The surface of thymidylate kinase covered by this nanobody is built around a helix that exposes both hydrophobic and charged side chains, flanked by loops carrying further charges.

Target sequence: MLNSVALDGPDFSGKSTLAKTIQAMLRSAGVNAIIVNHPTNTTEAGISARSLVIQHASNERIAKAMCLDFQYTMDFVVPEHDVVIFDRFCQSTIVYQGVDGKGEVFRSRVLDHINAPKLYVATDVSYETATERFKKRVEAQGKHWDDEVLTAKYLRSQTDWDALRDHYRFAFHITTDGGDKFPLMRITADDDMALQAARIVERILAG

Starting nanobody sequence: DVQLQASGGGSVQAGGSLRLSCVASQNITDDNVLGWYRQVPGSQRERVALIGKSLIHYAGSVEGRFTISRDNAKNSIYLQMNNLKPEDSAVYYCRAWYDRSYWGQGTQVTVSS

Modelled complex:
């Protein structure tokens, strides 16, 4: 049984829903599973990362705080549970902080210095589905300042959104060596999430 | 099954340049991630560079000196190596991701001090 899985991808790619579905399926099988969101709101590094994002701090400072948050959760949270499900991991940091600060800086801190999750899950979503979900979120729940501001930039055009998707795809290639160094599954919010969650649960339980 | 044929290796003095080429037996499209790796005897194969559709990633030890490129029309992957150092001596392998990853046979690069 794999003890850690990281879900990452663009906003509206279903990461939160997928995490909850996987957790429920694992709990029904008698597995103690928790969800950890990055940046965390429970560690000094995670709280610092959240504050640095709001302050529009440099990409290097944000990436450093994120790396410390990942180190903590891998070292101290993962051993305390049967399965830890991460909602966001290093690929988001590579995408949002790594390009301007060069992936080399982030690569050395993530690939060389942090224990890796046992499974990576790349969540994807088309421009059409992401736009529809963004509209529903704005209509139903009002503003989520940080999420809405960042996502709205990339939803201005299909070209911008597809470039973001390509950046995530490349970040997973960097961090998993195309799936050959670390197991990688790909899912899309454009398809049935329950079937995709079931495939991920089967992979976790098979070890 | 995809075959990758690497070439362009050789011996060169420190500070010199070499251009590696790799030809794939199957069409390359923008969806294929391509790379160059190197291996010194007794060590693990290490990543040198990756190229996707529009994004490129280099190892820190080669950034600014090496340039990866692709020519999809020729099914080719290139590595331009400038300002070569003795530490760059290795067997260089091209790699391409299709349904799975495939490796070239390797080409030797030897840099004399």

Residues are numbered sequentially along each chain, not by an antibody scheme. All structures and binding effects here are computed, not measured.

At the start, the binder's CDR2 lies over the target's Phe170 and Ile174, while its CDR3 and framework meet the target's acidic loop, which holds Asp177 and Asp180. Each design is made from, and compared with, the best one so far, called the reference.

With phenylalanine in place of the binder's Trp97, in CDR3, predicted affinity is greatly reduced. Tryptophan rests against the target's His173 and Gly178, whereas the mutant has no reliably modelled binding position. The broader indole ring may be needed to cover this patch, and Trp97 stays.

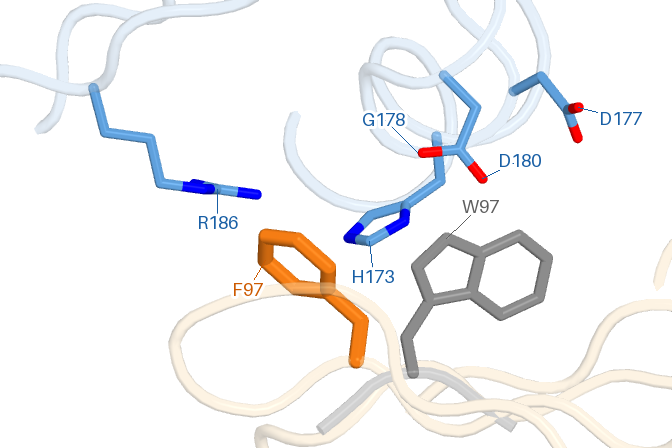
Phenylalanine (new side chain, orange) in place of Trp97 (old side chain, gray), with target residues including His173 and Gly178 in blue. Here and below, any dashes link polar atoms that lie close in one sampled model; the discussion ignores those that don't recur across predictions.

Aspartate in place of His57, in CDR2, may render the binder more potent than the reference, according to the prediction. Histidine lies against the target's Arg107, Phe170 and Ile174; aspartate keeps only Phe170 and Ile174. No new contact explains the gain, though a short polar side chain may fit better beside the target's loop. This design becomes the reference.

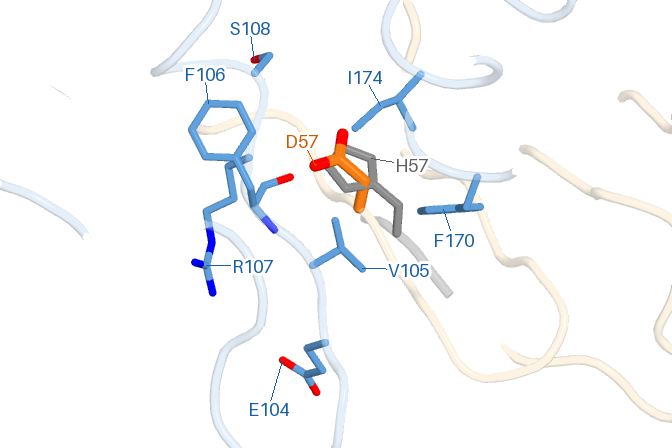
Aspartate in place of His57, with the target's Arg107, Ser108, Phe170 and Ile174.

The variant with histidine in place of Arg95 and lysine in place of Ser101, both in CDR3, is predicted to be a much weaker binder. In the reference, Arg95 forms salt bridges with the target's Asp177 and Asp180, and Ser101 hydrogen-bonds to Asp180. The variant cannot be placed on the target with confidence and is dropped. Offering a positive charge elsewhere near the acidic loop does not appear to replace this arrangement.

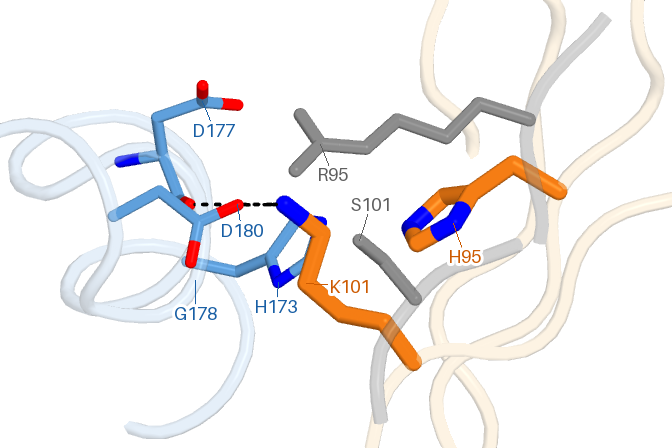
Histidine in place of Arg95 and lysine in place of Ser101, with the target's Asp177 and Asp180.

For arginine in place of Ser54, in CDR2, the computation gives much weaker binding. Serine has no lasting contact, while arginine reaches the target's Ala163 and forms a salt bridge with Asp166. However, the binder's framework Arg47 loses its packing on the target's Ile174 and its salt bridge with Asp177. The local gain probably comes at the expense of the wider fit, so Ser54 stays.

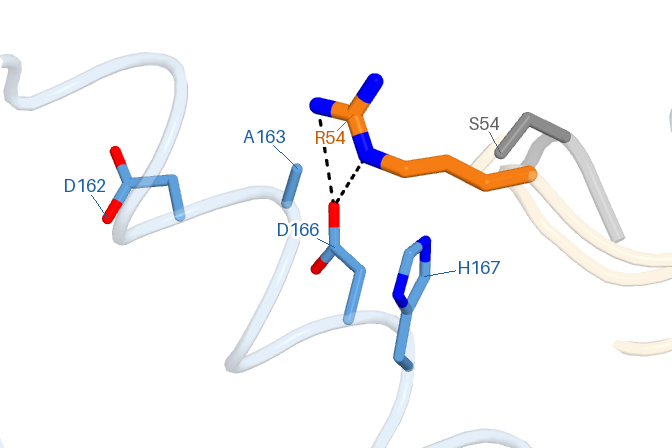
Arginine in place of Ser54, with the target's Ala163 and Asp166.

Modelling suggests that glutamine in place of Asp57, together with serine in place of Arg95, leaves affinity lower. The binder adopts a different pose, in which Gln57 keeps the target's Phe170 but loses Ile174, and the short, neutral Ser95 holds neither Asp177 nor Asp180. Either mutation could be responsible, and neither is kept.

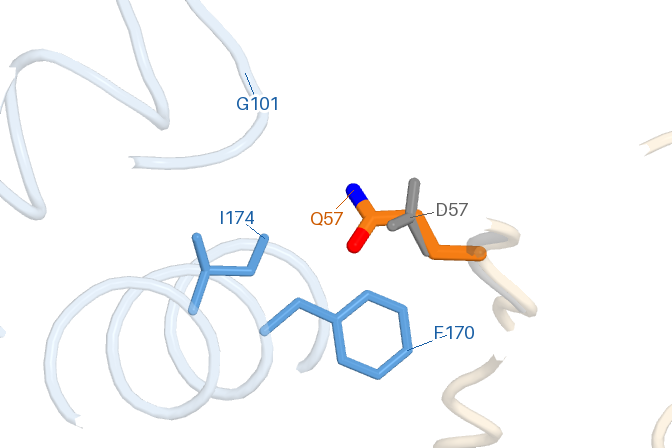
Glutamine in place of Asp57, with the target's Phe170 and Ile174 and the old binder laid onto the new pose.

The predicted effect of asparagine in place of Asp31, in CDR1, with phenylalanine in place of Leu55, in CDR2, is strongly detrimental. Neutral Asn31 gives up a salt bridge with the target's Arg169, and Phe55 trades the target's Glu104 for Asp166 while keeping His167 and Phe170. The binder shifts and gains some contacts, but its Arg47 loses bonds to the target's Ile174 backbone and Asp177. Lost charge or added bulk could each be the cause, and the pair is discarded.

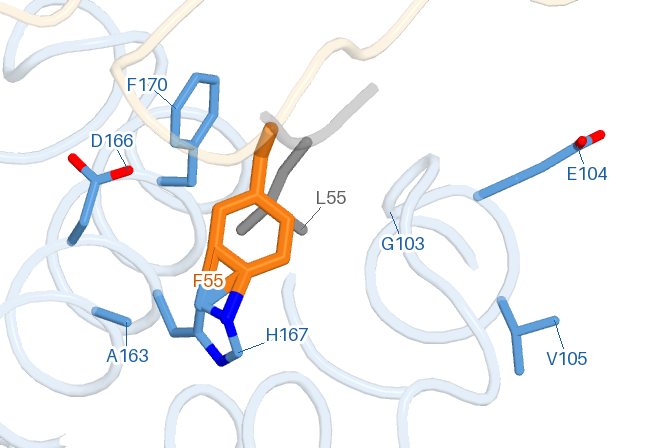
Phenylalanine in place of Leu55, with the target's Glu104, Asp166, His167 and Phe170.

With histidine in place of Arg95 as the only mutation, predicted affinity is reduced. Shorter and mostly uncharged, histidine leans on the target's His173 instead of pairing with Asp177 and Asp180. The pose moves, and the binder's Tyr37 also leaves Asp177 for His173. Arg95 thus seems to anchor the acidic loop and is retained. The loss is smaller than when Lys101 is also present, suggesting that the lysine adds harm in that combination.

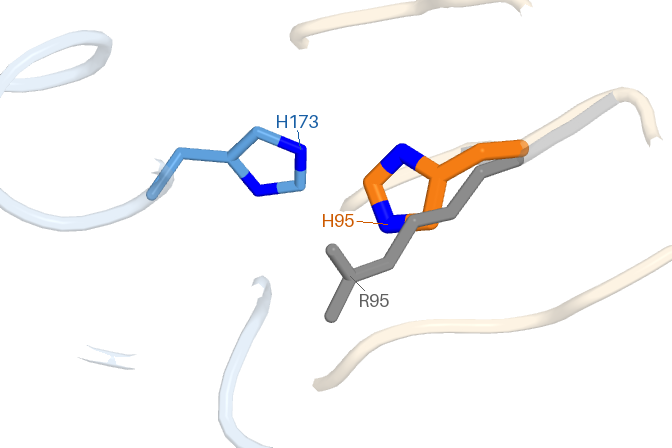
Histidine in place of Arg95, with the target's His173 and the old binder laid onto the new pose.

Tyrosine in place of Asp57 is expected to render the binder far less potent. Both side chains lie against the target's Phe170 and Ile174, so the contacts do not explain the loss. As aspartate also ranks above histidine, the site may be poorly suited to a ring. Asp57 stays.

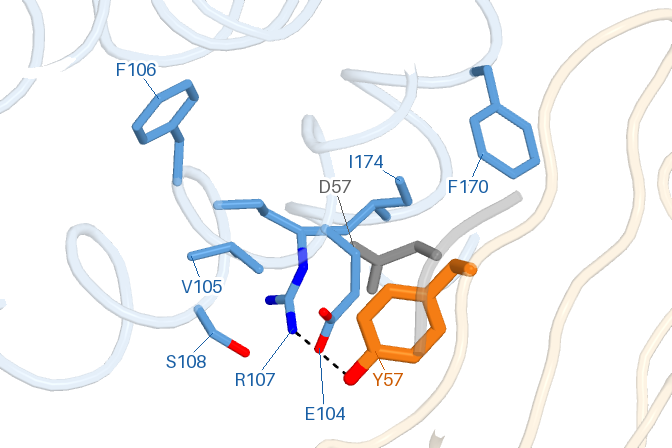
Tyrosine in place of Asp57, with the target's Phe106, Ser108, Phe170 and Ile174.

The variant with arginine in place of Lys53 and threonine in place of Ile56, both in CDR2, is a stronger binder in the prediction. Lysine only grazes the target's Asp166, whereas arginine lies against it and forms a salt bridge. Position 56 makes only glancing contacts before and after. Arginine's longer reach is a plausible explanation, but the mutations are not tested separately. Both pass into the new reference.

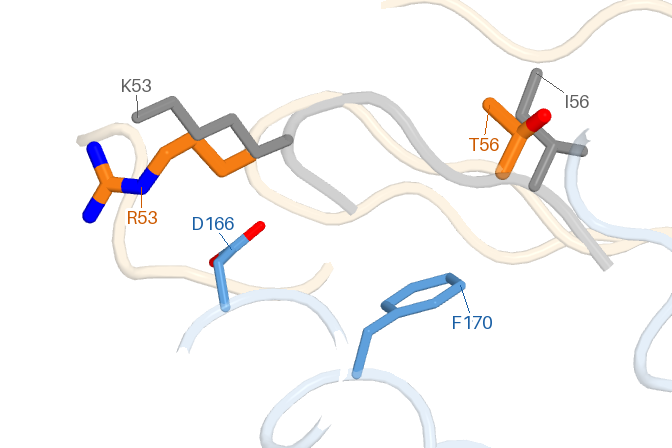
Arginine in place of Lys53 and threonine in place of Ile56, with the target's Asp166 and Phe170.

Weaker binding is computed for threonine in place of Ile51 with methionine in place of Leu55, both in CDR2. Position 51 just brushes the target's Phe170 either way, and methionine adds the target's Val99 to leucine's contacts with His167 and Phe170. The binder's Ser54 gains a hydrogen bond to the target's Asp166, but Arg53 loses its salt bridge there. That exchange may be a poor one, and the reference stands.

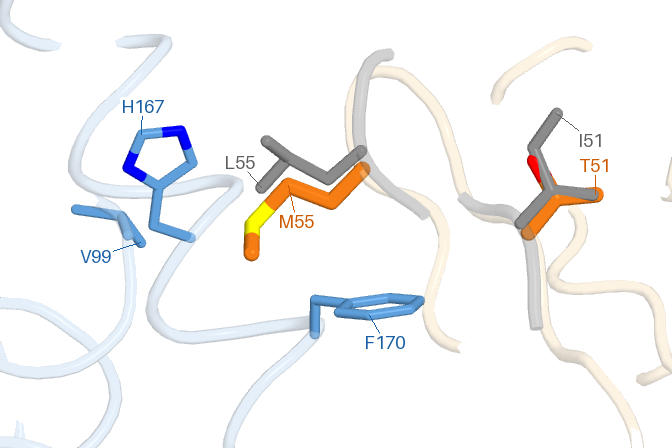
Threonine in place of Ile51 and methionine in place of Leu55, with the target's Val99, His167 and Phe170.

It would seem from the model that phenylalanine in place of Gly52, in CDR2, leaves affinity higher. Glycine scarcely reaches the target's Phe170, while the new ring lies across Asp166, Arg169 and Phe170. The backbone of the binder's Asp31 also gains a hydrogen bond to Arg169, and Leu55 gains contact with Asp166. The ring apparently fills vacant space against the helix, and this design becomes the reference.

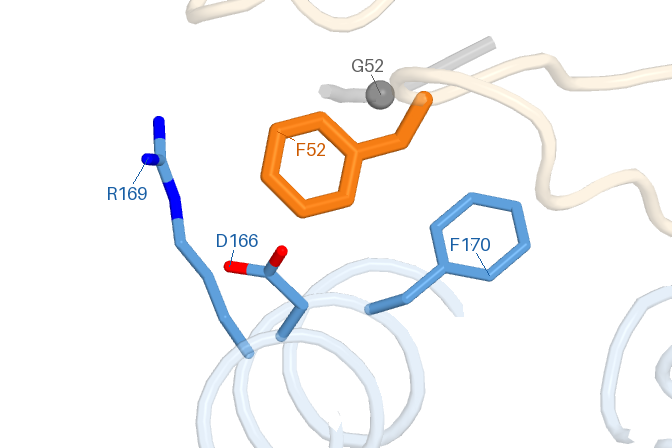
Phenylalanine in place of Gly52, with the target's Asp166, Arg169 and Phe170.

The computed effect of isoleucine in place of Leu50 with alanine in place of Leu55, both in CDR2, is very unfavorable. Ile50 keeps the target's Phe170 but trades Ile174 for His173. Leu55 spans the target's Glu104, Phe106, Asp166, His167 and Phe170, of which alanine reaches only the last. The binder's Trp97 and Ser101 also lose the target's Gly178 and Asp180, respectively. Reduced packing probably contributes, though each mutation's share is unknown, and both leucines stay.

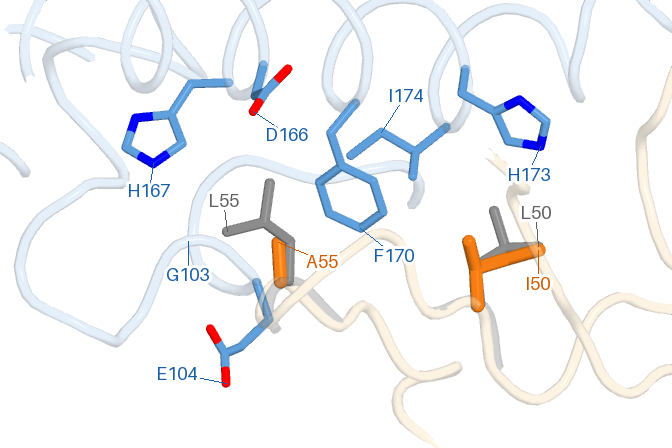
Isoleucine in place of Leu50 and alanine in place of Leu55, with the target's His167, Phe170, His173 and Ile174.

With tryptophan in place of Phe52, predicted affinity is essentially unchanged. The larger ring covers the same target residues, Asp166, Arg169 and Phe170, while the binder's Asp31 loses its backbone hydrogen bond to Arg169. Either ring seems to fill the space adequately, and Phe52 is kept.

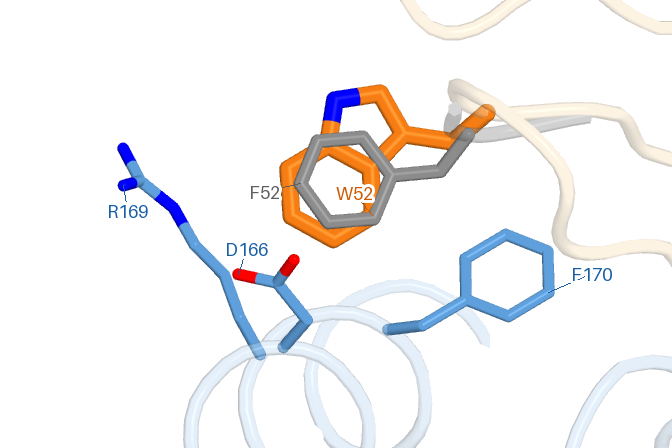
Tryptophan in place of Phe52, with the target's Asp166, Arg169 and Phe170.

Asparagine in place of Asp57 is predicted to leave the binder about equally potent. In the present reference, aspartate hydrogen-bonds to the side chain and backbone of the target's Ser108. Asparagine keeps the side-chain bond, uses the backbone of the target's Phe106 instead, and still lies against Phe170 and Ile174. Small size and hydrogen bonding therefore seem to matter more than charge. Asp57 remains.

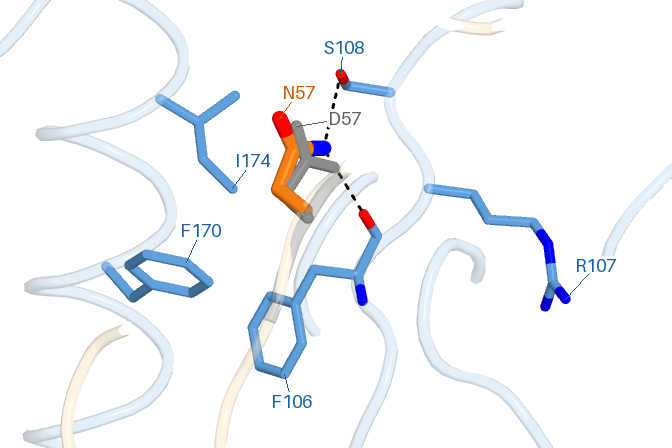
Asparagine in place of Asp57, with the target's Phe106, Ser108, Phe170 and Ile174.

The variant with threonine in place of Ser54 and arginine in place of Thr56 differs little from the reference in predicted binding. Position 54 only skims the target's Glu104 in both. Position 56 hydrogen-bonds backbone to backbone with the target's Glu104 and Phe106, which may explain why a very different side chain is tolerated. The reference is unchanged.

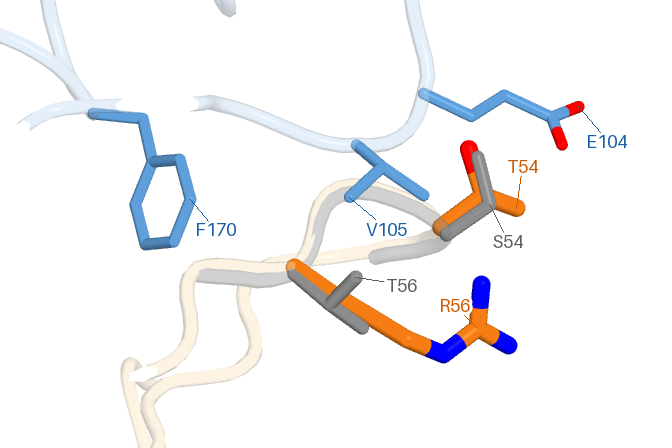
Threonine in place of Ser54 and arginine in place of Thr56, with the target's Glu104 and Val105.

For arginine in place of Leu50 with glycine in place of Ser101, the computation gives weaker binding. Arg50 keeps leucine's contacts with the target's Phe170 and Ile174 and adds a salt bridge with Asp177, while glycine loses the hydrogen bond to Asp180. The pose shifts, and the binder's Arg47 loses Ile174 and Asp177. The new arginine may simply displace the existing one, and neither mutation is kept.

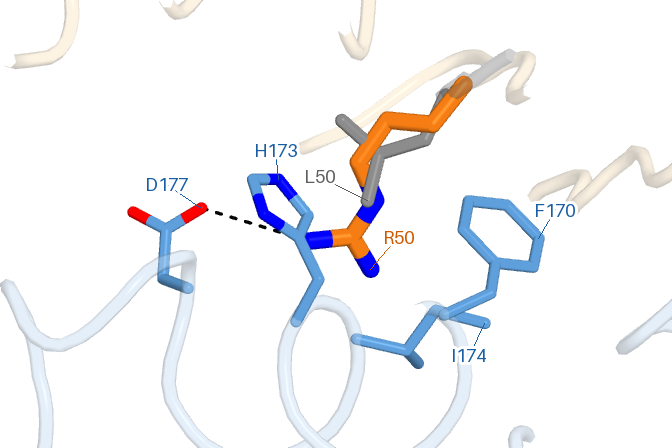
Arginine in place of Leu50, with the target's Phe170, Ile174 and Asp177.

Valine in place of Leu50, with leucine in place of Ser101, appears to leave modelled affinity lower. The shorter valine reaches the target's Phe170 but not Ile174. Leu101 touches the target's Asp180 but has no hydroxyl to bond with it, and the binder's Arg95 loses its salt bridge there. Both changes plausibly contribute, and the reference stands.

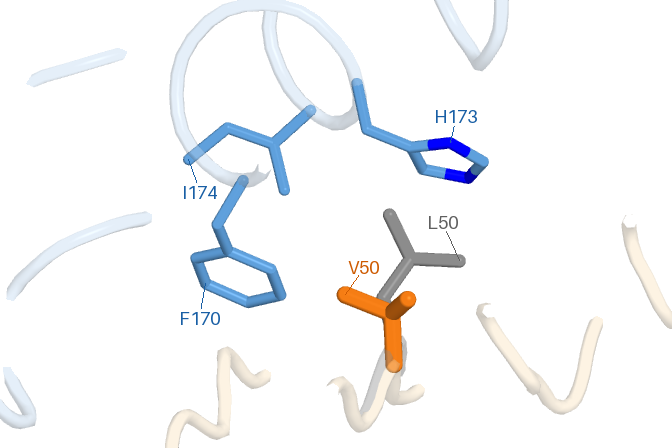
Valine in place of Leu50, with the target's Phe170, His173 and Ile174.

The predicted effect of phenylalanine in place of Leu50 is detrimental. The ring adds the target's His173 to leucine's contacts with Phe170 and Ile174, but the binder's Arg47 loses its hold on Ile174 and Asp177. The extra bulk probably crowds out this neighbor, so Leu50 stays.

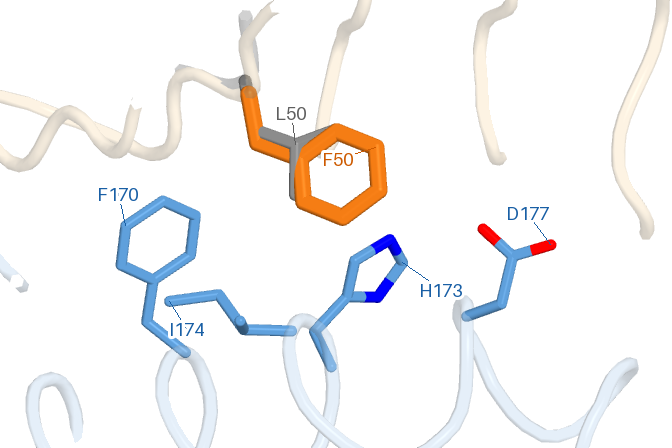
Phenylalanine in place of Leu50, with the target's Phe170, His173, Ile174 and Asp177.

The best design overall carries phenylalanine in place of Gly52, arginine in place of Lys53, threonine in place of Ile56 and aspartate in place of His57, all in CDR2. It is predicted to bind far better than the starting nanobody, with a confidently modelled interface.

Final sequence: DVQLQASGGGSVQAGGSLRLSCVASQNITDDNVLGWYRQVPGSQRERVALIFRSLTDYAGSVEGRFTISRDNAKNSIYLQMNNLKPEDSAVYYCRAWYDRSYWGQGTQVTVSS

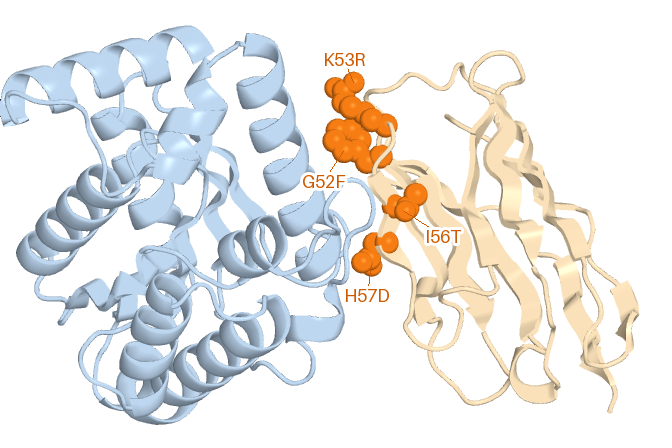
The whole final complex, with the target in pale blue, the binder in pale orange and the side chains that differ from the start as orange spheres.

Against this target, the predictions favor close hydrophobic cover of the helix around Phe170 and Ile174, bordered by matching polar groups. On the binder, that means leucine at 50 and 55, a large aromatic ring at 52, and a short hydrogen-bonding residue, aspartate or asparagine, at 57. Position 56 binds through its backbone and appears less selective. The favored design also pairs its Arg53 with the target's Asp166 and its Glu63 with the target's Arg109.

Toward the acidic loop, the predictions favor arginine at the binder's position 95 for the target's Asp177 and Asp180, and tryptophan at 97 for His173 and Gly178. They support keeping the binder's Ser101, although it is never changed alone, and the framework contacts of Tyr37 and Arg47. They disfavor a ring at 57, a smaller ring at 97, arginine at 54 and added bulk at 50. In particular, a new contact tends to be a poor bargain when it costs the binder's Arg47 its hold on the target's Ile174 and Asp177.